User: What surface does this nanobody cover on its target, a redoxin domain-containing protein from Hyellaceae?

Target sequence: MNTIGNYAPDFELPGIDQKVYHLGNYRRQFQAIAVVFMSDLSEVNHYIERLKQLQTDFGGQKFTVIAIDSNYSPQPIAENIKAMQKYAHARKLNFPYLRDSNQDVAKAFKTQILPTVYLLDSDAVIRYQGRIDDGTESAVNHHYLRNSVESMLAGGRIERNYVDPVGVKINWRPQ

Starting nanobody: DVQLVESGGGLVQPGGSLRLSCAASESIFKIPLIAWYRQGPGEQRELVAVIFSDGRIQYADSVKGRFTISRDNAKNMVYLLMSNLRPEDTAVYYCNRNKNAPWGQGTQVTVSS

The predicted pose of the binder on its target:
Amino acid sequence: MNTIGNYAPDFELPGIDQKVYHLGNYRRQFQAIAVVFMSDLSEVNHYIERLKQLQTDFGGQKFTVIAIDSNYSPQPIAENIKAMQKYAHARKLNFPYLRDSNQDVAKAFKTQILPTVYLLDSDAVIRYQGRIDDGTESAVNHHYLRNSVESMLAGGRIERNYVDPVGVKINWRPQ
Amino acid sequence: DVQLVESGGGLVQPGGSLRLSCAASESIFKIPLIAWYRQGPGEQRELVAVIFSDGRIQYADSVKGRFTISRDNAKNMVYLLMSNLRPEDTAVYYCNRNKNAPWGQGTQVTVSS
């Protein structure tokens, strides 16, 4: 579901660094935030180096990625966080990685596909939504997220603000 | 850190032309974007034009068709060619690598009859 122009849902989630991240407070440091719903999945892993490069290139310019793992797991949150820490270490992630154990944040954002990104401005308004880029095993031809971040930080306009996500369905808690 | 220095401002009559220069201290290939901004008397700074490292360009509506941004990678320069200048183009012009990086001194452009 396209949510461009809406205020992003607020959230308060634990990160793998033992900090609690509250979007409403945390966002005050930034002009742009890329909220990325993701897990340790092959459909996500081919984007990781490009997400890390985005964080490296713009992290000193009032931009950050925030990744959220909302996939259902029957394990206690501490075990999920340990697995996420192992993944983050192996991939050398350079951005916050948060756990949405009860899936309320994924439901509030109306997330269906992993990975999906929501690019927020300084007012927490969603300005880009959907696919990170069109790369898989081949070269990237369209850098949807990166181009949107660049335009936003310049103070320009985002030419294409929605692209359908491509990936796997989020694993919802069984009813 | 990359240093960006503006030059080329001056006094020009309405309808005239002027080329501004933005000199970079390092290779501009490593800079994802370089943009021109301007601030008129009593106004907030506004984006005029941006050129991205992949060659994409955006212009403010107020200057589209009159201004041209370009770059010369061999000289590490970004240019703003301003044509058909109007009194409302009077401002201090700045180049920067985004709106959040430190600002330079700028270069004054004055368009008066």

Model: It covers the target's helical stretch from Asn147 to Ala154, the following loop through Arg157, and a neighboring patch around Phe58 and Gln61. Numbering is sequential along each chain, with no antibody scheme applied. All structures and binding outcomes here are computed, not measured. Each variant is compared with the reference, the best design up to that point.

User: Should I prioritize Ser53→Gly when choosing which binders to make?

Model: Yes, predicted binding rises. Neither serine nor glycine at this CDR2 position keeps steady contact with the target, so contacts don't explain the gain. Glycine may let the loop bend more comfortably. This variant becomes the reference, and Gly53 is carried forward.

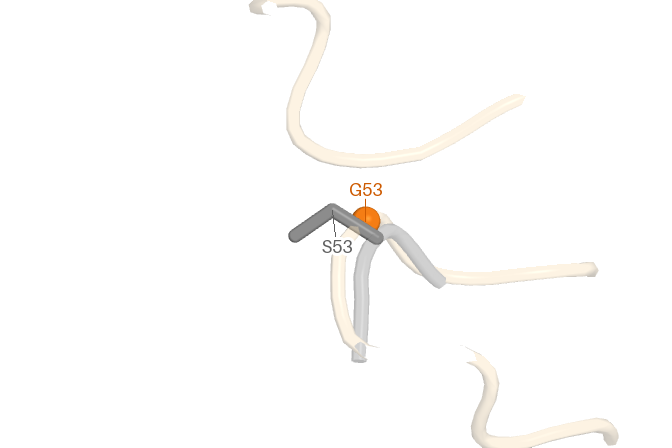
Ser53→Gly, with no target residue near enough to draw; close-ups show the old side chain in gray, the new in orange and target residues in blue. Throughout, dashed lines are the polar contacts of just the one model drawn; some don't hold up in repeat predictions, and the text doesn't count them.

User: Tell me if Arg56→His compromises predicted binding.

Model: Yes, severely. In the reference, this CDR2 arginine lies against the target's Asn147, hydrogen-bonds to it and forms a salt bridge with Glu150. With histidine, no reliable bound arrangement emerges. Being shorter and mostly uncharged, it probably cannot take over that role.

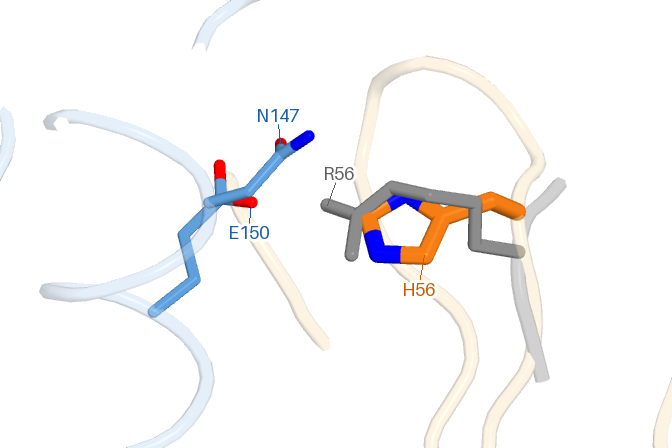
Arg56→His beside the target's Asn147 and Glu150.

User: Does the Gln58→Tyr variant show enhanced predicted affinity over the reference?

Model: No, it is greatly diminished. The binder's Gln58, in CDR2, hydrogen-bonds to the target's Ser151 and the backbone of Arg157. The tyrosine variant cannot be placed on the target with confidence, perhaps because a rigid ring cannot reproduce the amide's bonding geometry.

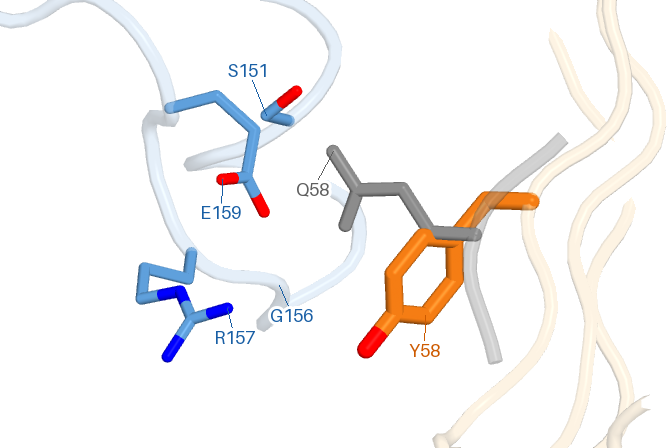
Gln58→Tyr with the target's Ser151, Gly156, Arg157 and Glu159.

User: Following Arg56→Gln, how does the binder compare with the reference?

Model: It is predicted to bind far worse, and its placement is uncertain. Glutamine could in principle hydrogen-bond to the target's Asn147, but it has no charge to pair with Glu150. Polarity alone seems insufficient here.

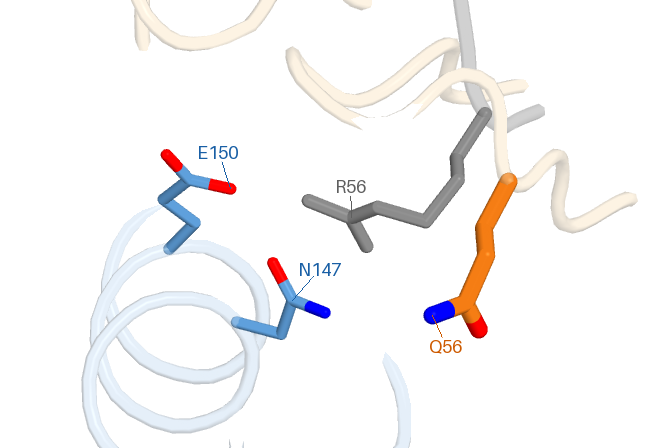
Arg56→Gln near the target's Asn147 and Glu150.

User: Is this a worse binder after Arg97→His?

Model: Yes, it is expected to bind much worse. Either residue at this CDR3 position only grazes the target's Gln61, but with histidine the binder's Asn98 stops resting against the target's Leu153. The effect may be indirect, with arginine helping to shape the loop.

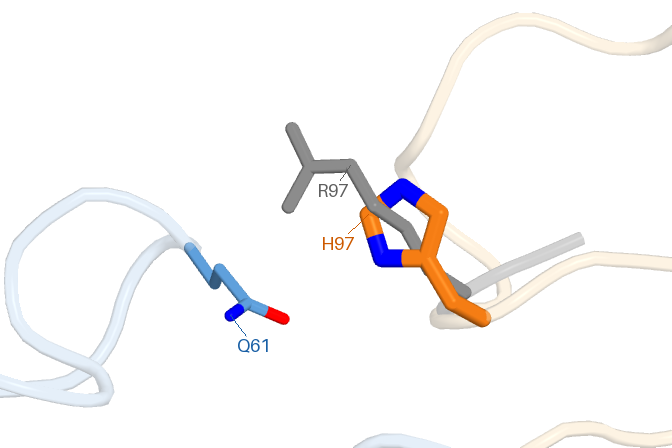
Arg97→His with the target's Gln61.

User: Is it true that Arg56→Val would leave binding unaffected?

Model: No, predicted binding drops sharply, with no dependable model of the complex. Valine is short, branched and nonpolar, so it offers neither arginine's hydrogen bond to the target's Asn147 nor its salt bridge with Glu150.

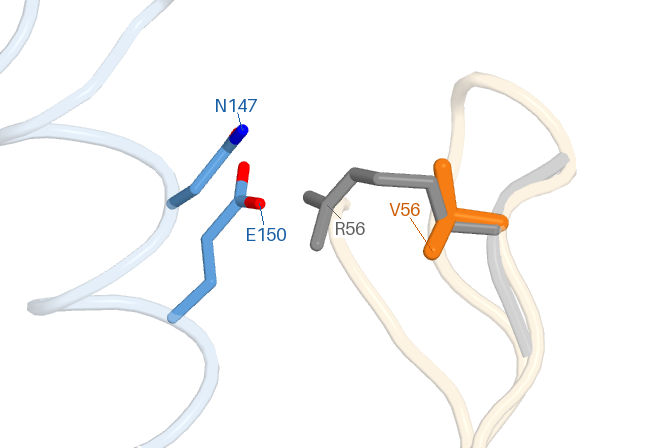
Arg56→Val overlaid on the reference pose, with the target's Asn147 and Glu150.

User: Does Phe52→Ile deserve priority?

Model: No, computed binding falls steeply. This CDR2 phenylalanine lies against the target's Glu150 and Ser151, whereas isoleucine keeps only Glu150. The binder's Arg56 also loses its hydrogen bond to the target's Asn147 and its salt bridge with Glu150, suggesting that the ring helps support the neighboring polar contacts.

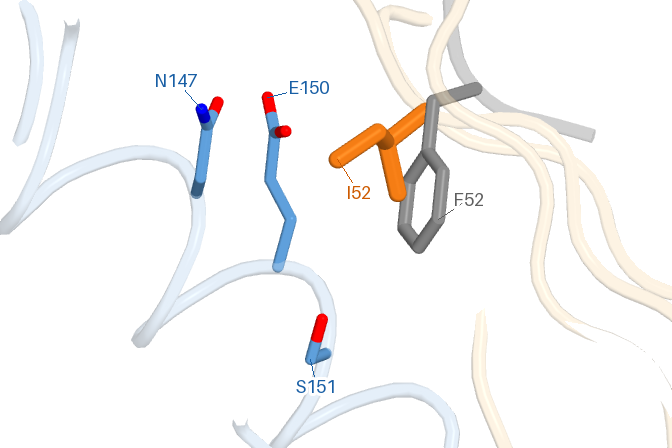
Phe52→Ile with the target's Asn147, Glu150 and Ser151.

User: Tell me whether Arg56→Leu compromises binding.

Model: Yes, heavily, according to the prediction, and the variant finds no convincing position on the target. Leucine reaches farther than valine but has nothing polar to offer the target's Asn147 or Glu150. Like histidine, glutamine and valine, it lacks arginine's combination of length and positive charge, the likely requirement here.

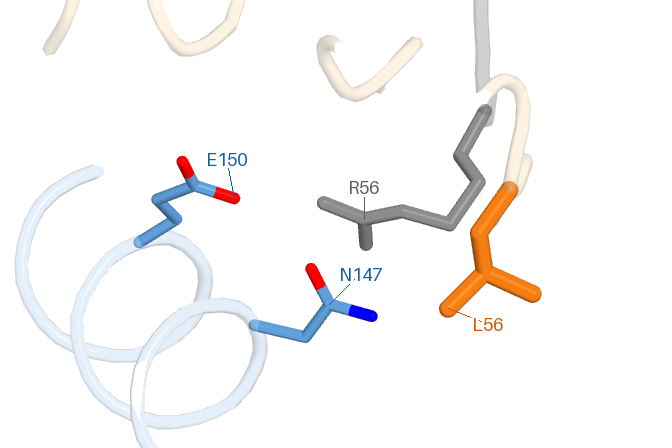
Arg56→Leu beside the target's Asn147 and Glu150.

User: Does Gln58→Glu enhance affinity over the reference?

Model: No, predicted affinity is much lower. Glutamine's hydrogen bonds to the target's Ser151 and Arg157 backbone give way to a faint touch on Ser151, and the binder's Phe52 loses its packing against that serine. Glutamate has nearly the same shape but cannot donate a hydrogen bond. Together with the tyrosine result, this suggests the site needs the amide itself.

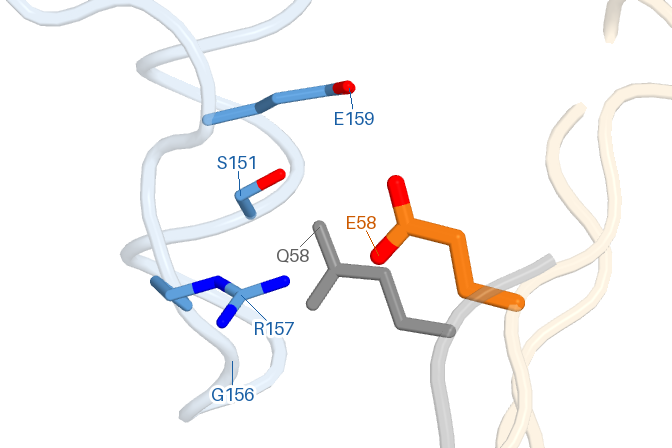
Gln58→Glu with the target's Ser151, Gly156, Arg157 and Glu159.

User: How does the binder compare with the reference following Phe52→Tyr?

Model: Its modeled binding is far worse. Tyrosine still rests on the target's Glu150 and replaces packing against Ser151 with a hydrogen bond to it. These contacts don't readily explain so large a loss, though burying a hydroxyl may cost more than the bond returns.

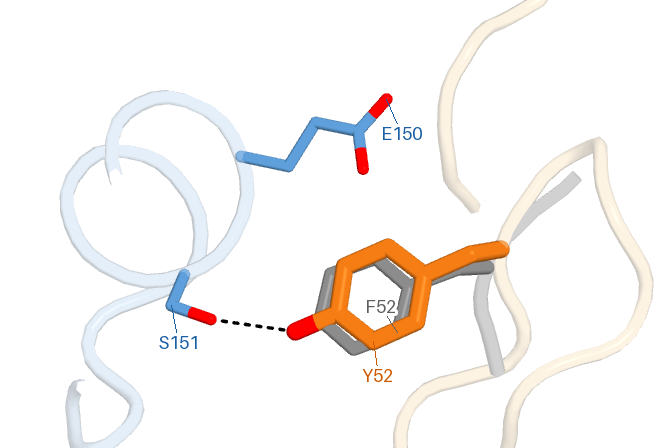
Phe52→Tyr with the target's Glu150 and Ser151.

User: Does Phe52→Glu make this a worse binder than the reference?

Model: Yes, far worse in the prediction. Glutamate hydrogen-bonds to the target's Ser151 but puts a negative charge near Glu150, where the ring sits in the reference. The binder shifts, its Arg56 loses the salt bridge, and its Gln58 loses the hydrogen bond to the target's Ser151. Charge repulsion probably compounds the loss of the ring.

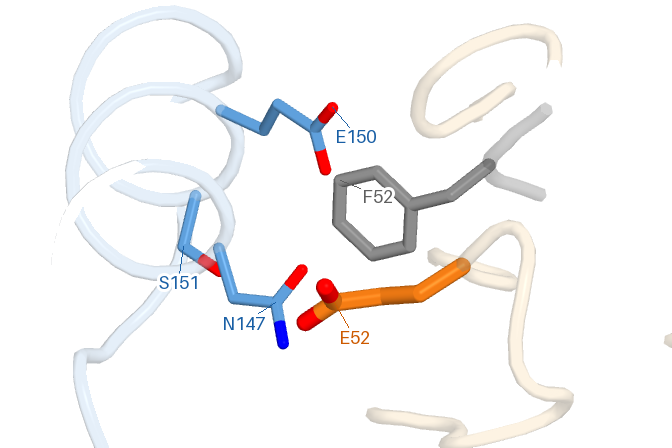
Phe52→Glu with the target's Asn147, Glu150 and Ser151.

User: Would Phe52→Met leave binding unaffected?

Model: No, a large drop is predicted. Methionine preserves the packing against the target's Glu150 and Ser151, but the binder's Asp54 now sits near Glu150, pairing like charges. Across the replacements at position 52, the simplest inference is that a flat, rigid, wholly nonpolar ring fits best.

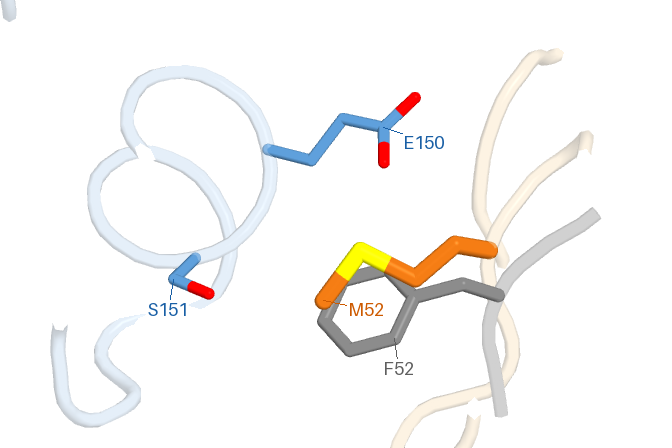
Phe52→Met beside the target's Glu150 and Ser151.

User: Should I put Tyr59→Arg high on my list?

Model: No, predicted binding falls. This CDR2 tyrosine lightly brushes the target's Arg157, while arginine makes no lasting contact. A positive charge may be unwelcome near Arg157, but such sparse contacts leave the cause unclear.

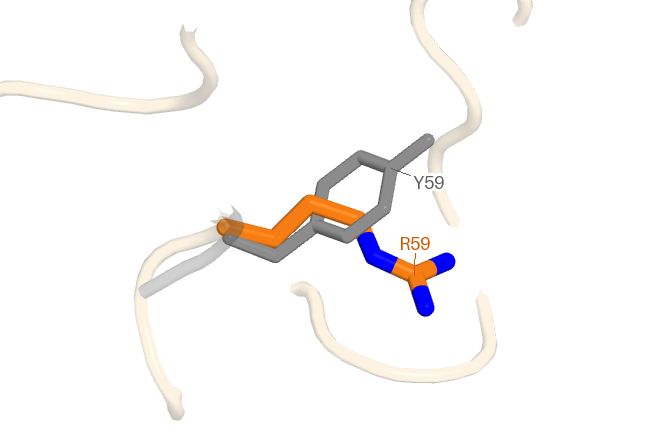
Tyr59→Arg, with no target residue near enough to draw.

User: Tell me if Asn98→Gly compromises binding.

Model: It doesn't; it strengthens predicted binding. This CDR3 asparagine hydrogen-bonds to the target's Gln61 and lies against Gln61 and Leu153, whereas glycine only skims those residues and Ala154.

Elsewhere, the binder's Arg97 gains a backbone hydrogen bond with the target's Gln61, the binder's Asn100 settles against that glutamine, and its Pro32 meets the target's Asp57. The binder's Lys99 gives up packing on the target's Ala154. Removing the side chain plausibly lets the loop seat better. This variant, carrying Gly53 and Gly98, becomes the reference.

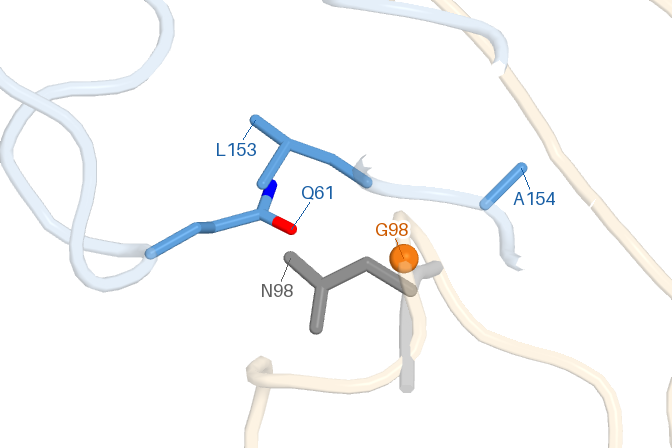
Asn98→Gly with the target's Gln61, Leu153 and Ala154.

User: Does the Ala101→Lys variant show enhanced affinity?

Model: No, predicted affinity is comparable. This CDR3 alanine hardly reaches the target's Gln61, while the longer lysine lies against it. The added contact brings no clear benefit, so the reference keeps Ala101.

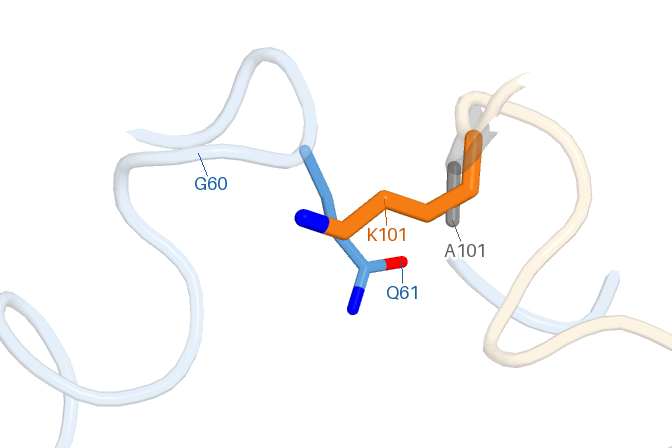
Ala101→Lys with the target's Gly60 and Gln61.

User: Following Asn100→Arg, how does binding compare with the reference?

Model: It is predicted to be worse. This CDR3 asparagine nestles against the target's Gln31 and Gln61 and hydrogen-bonds to the Gln61 backbone. Arginine keeps only the Gln31 contact and brings its positive charge near the target's Lys62, while the binder's Pro32 loses the target's Asp57. A small, neutral polar residue seems to suit this spot better.

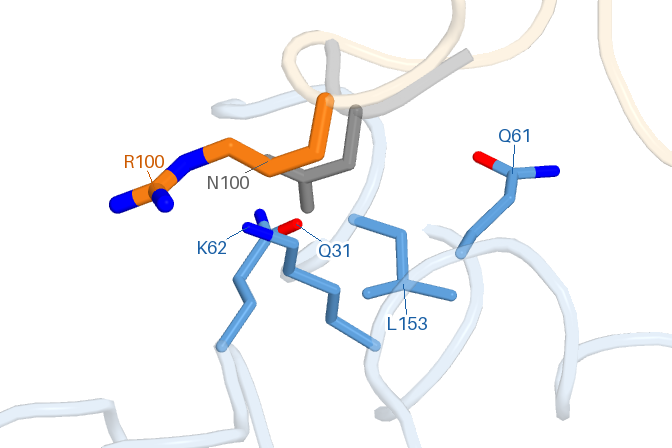
Asn100→Arg with the target's Gln31, Gln61, Lys62 and Leu153.

User: Is the binder worse than the reference after Lys99→Asp?

Model: Yes, it is expected to bind far worse, and no trustworthy bound position emerges. In the reference, the backbone of this CDR3 lysine hydrogen-bonds to the backbone of the target's Leu153. Aspartate could make that bond too, so the contact alone doesn't explain the loss. Its negative charge may be disfavored at the end of the target's helix, where backbone carbonyls point outward.

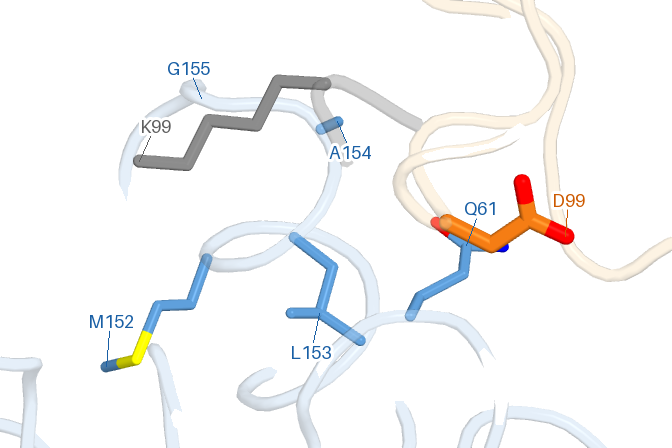
Lys99→Asp overlaid on the reference pose, with the target's Gln61, Met152, Leu153, Ala154 and Gly155.

User: Which design comes out best, and what does this target want from a binder?

Model: The best design combines Ser53→Gly and Asn98→Gly. It is predicted to bind far better than the starting nanobody, with a confidently modeled interface.

Final nanobody: DVQLVESGGGLVQPGGSLRLSCAASESIFKIPLIAWYRQGPGEQRELVAVIFGDGRIQYADSVKGRFTISRDNAKNMVYLLMSNLRPEDTAVYYCNRGKNAPWGQGTQVTVSS

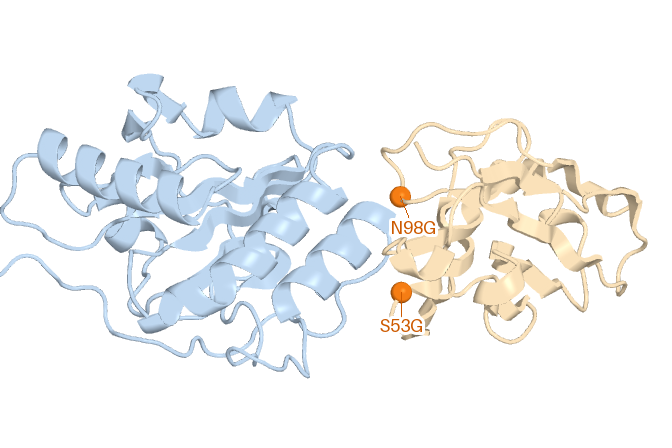
The final complex, with the target in pale blue, the binder in pale orange and the positions changed from the start as orange spheres.

In CDR2, the predictions favor a nonpolar ring, Phe52, against the target's Glu150 and Ser151; a long, positive Arg56 for the target's Asn147 and Glu150; and a neutral amide, Gln58, for the target's Ser151 and Arg157 backbone. They also prefer keeping the binder's Tyr59.

In CDR3, they favor Arg97 and Lys99, which make backbone hydrogen bonds with the target's Gln61 and Leu153 respectively, and a compact, polar Asn100 beside the target's Gln31 and Gln61. Glycine is preferred at binder positions 53 and 98, possibly for loop fit, while position 101 tolerates alanine or lysine.

The binder's Pro32 covers the target's Asp57 and Phe58, and its Leu33, Tyr37 and Val50 gather around the target's Ala154, though no variant tests these positions.

The predictions argue against acidic side chains at binder positions 52, 58 and 99, against a positive charge near the target's Lys62, and against assuming that a similar side chain can stand in for the binder's Phe52, Arg56 or Gln58.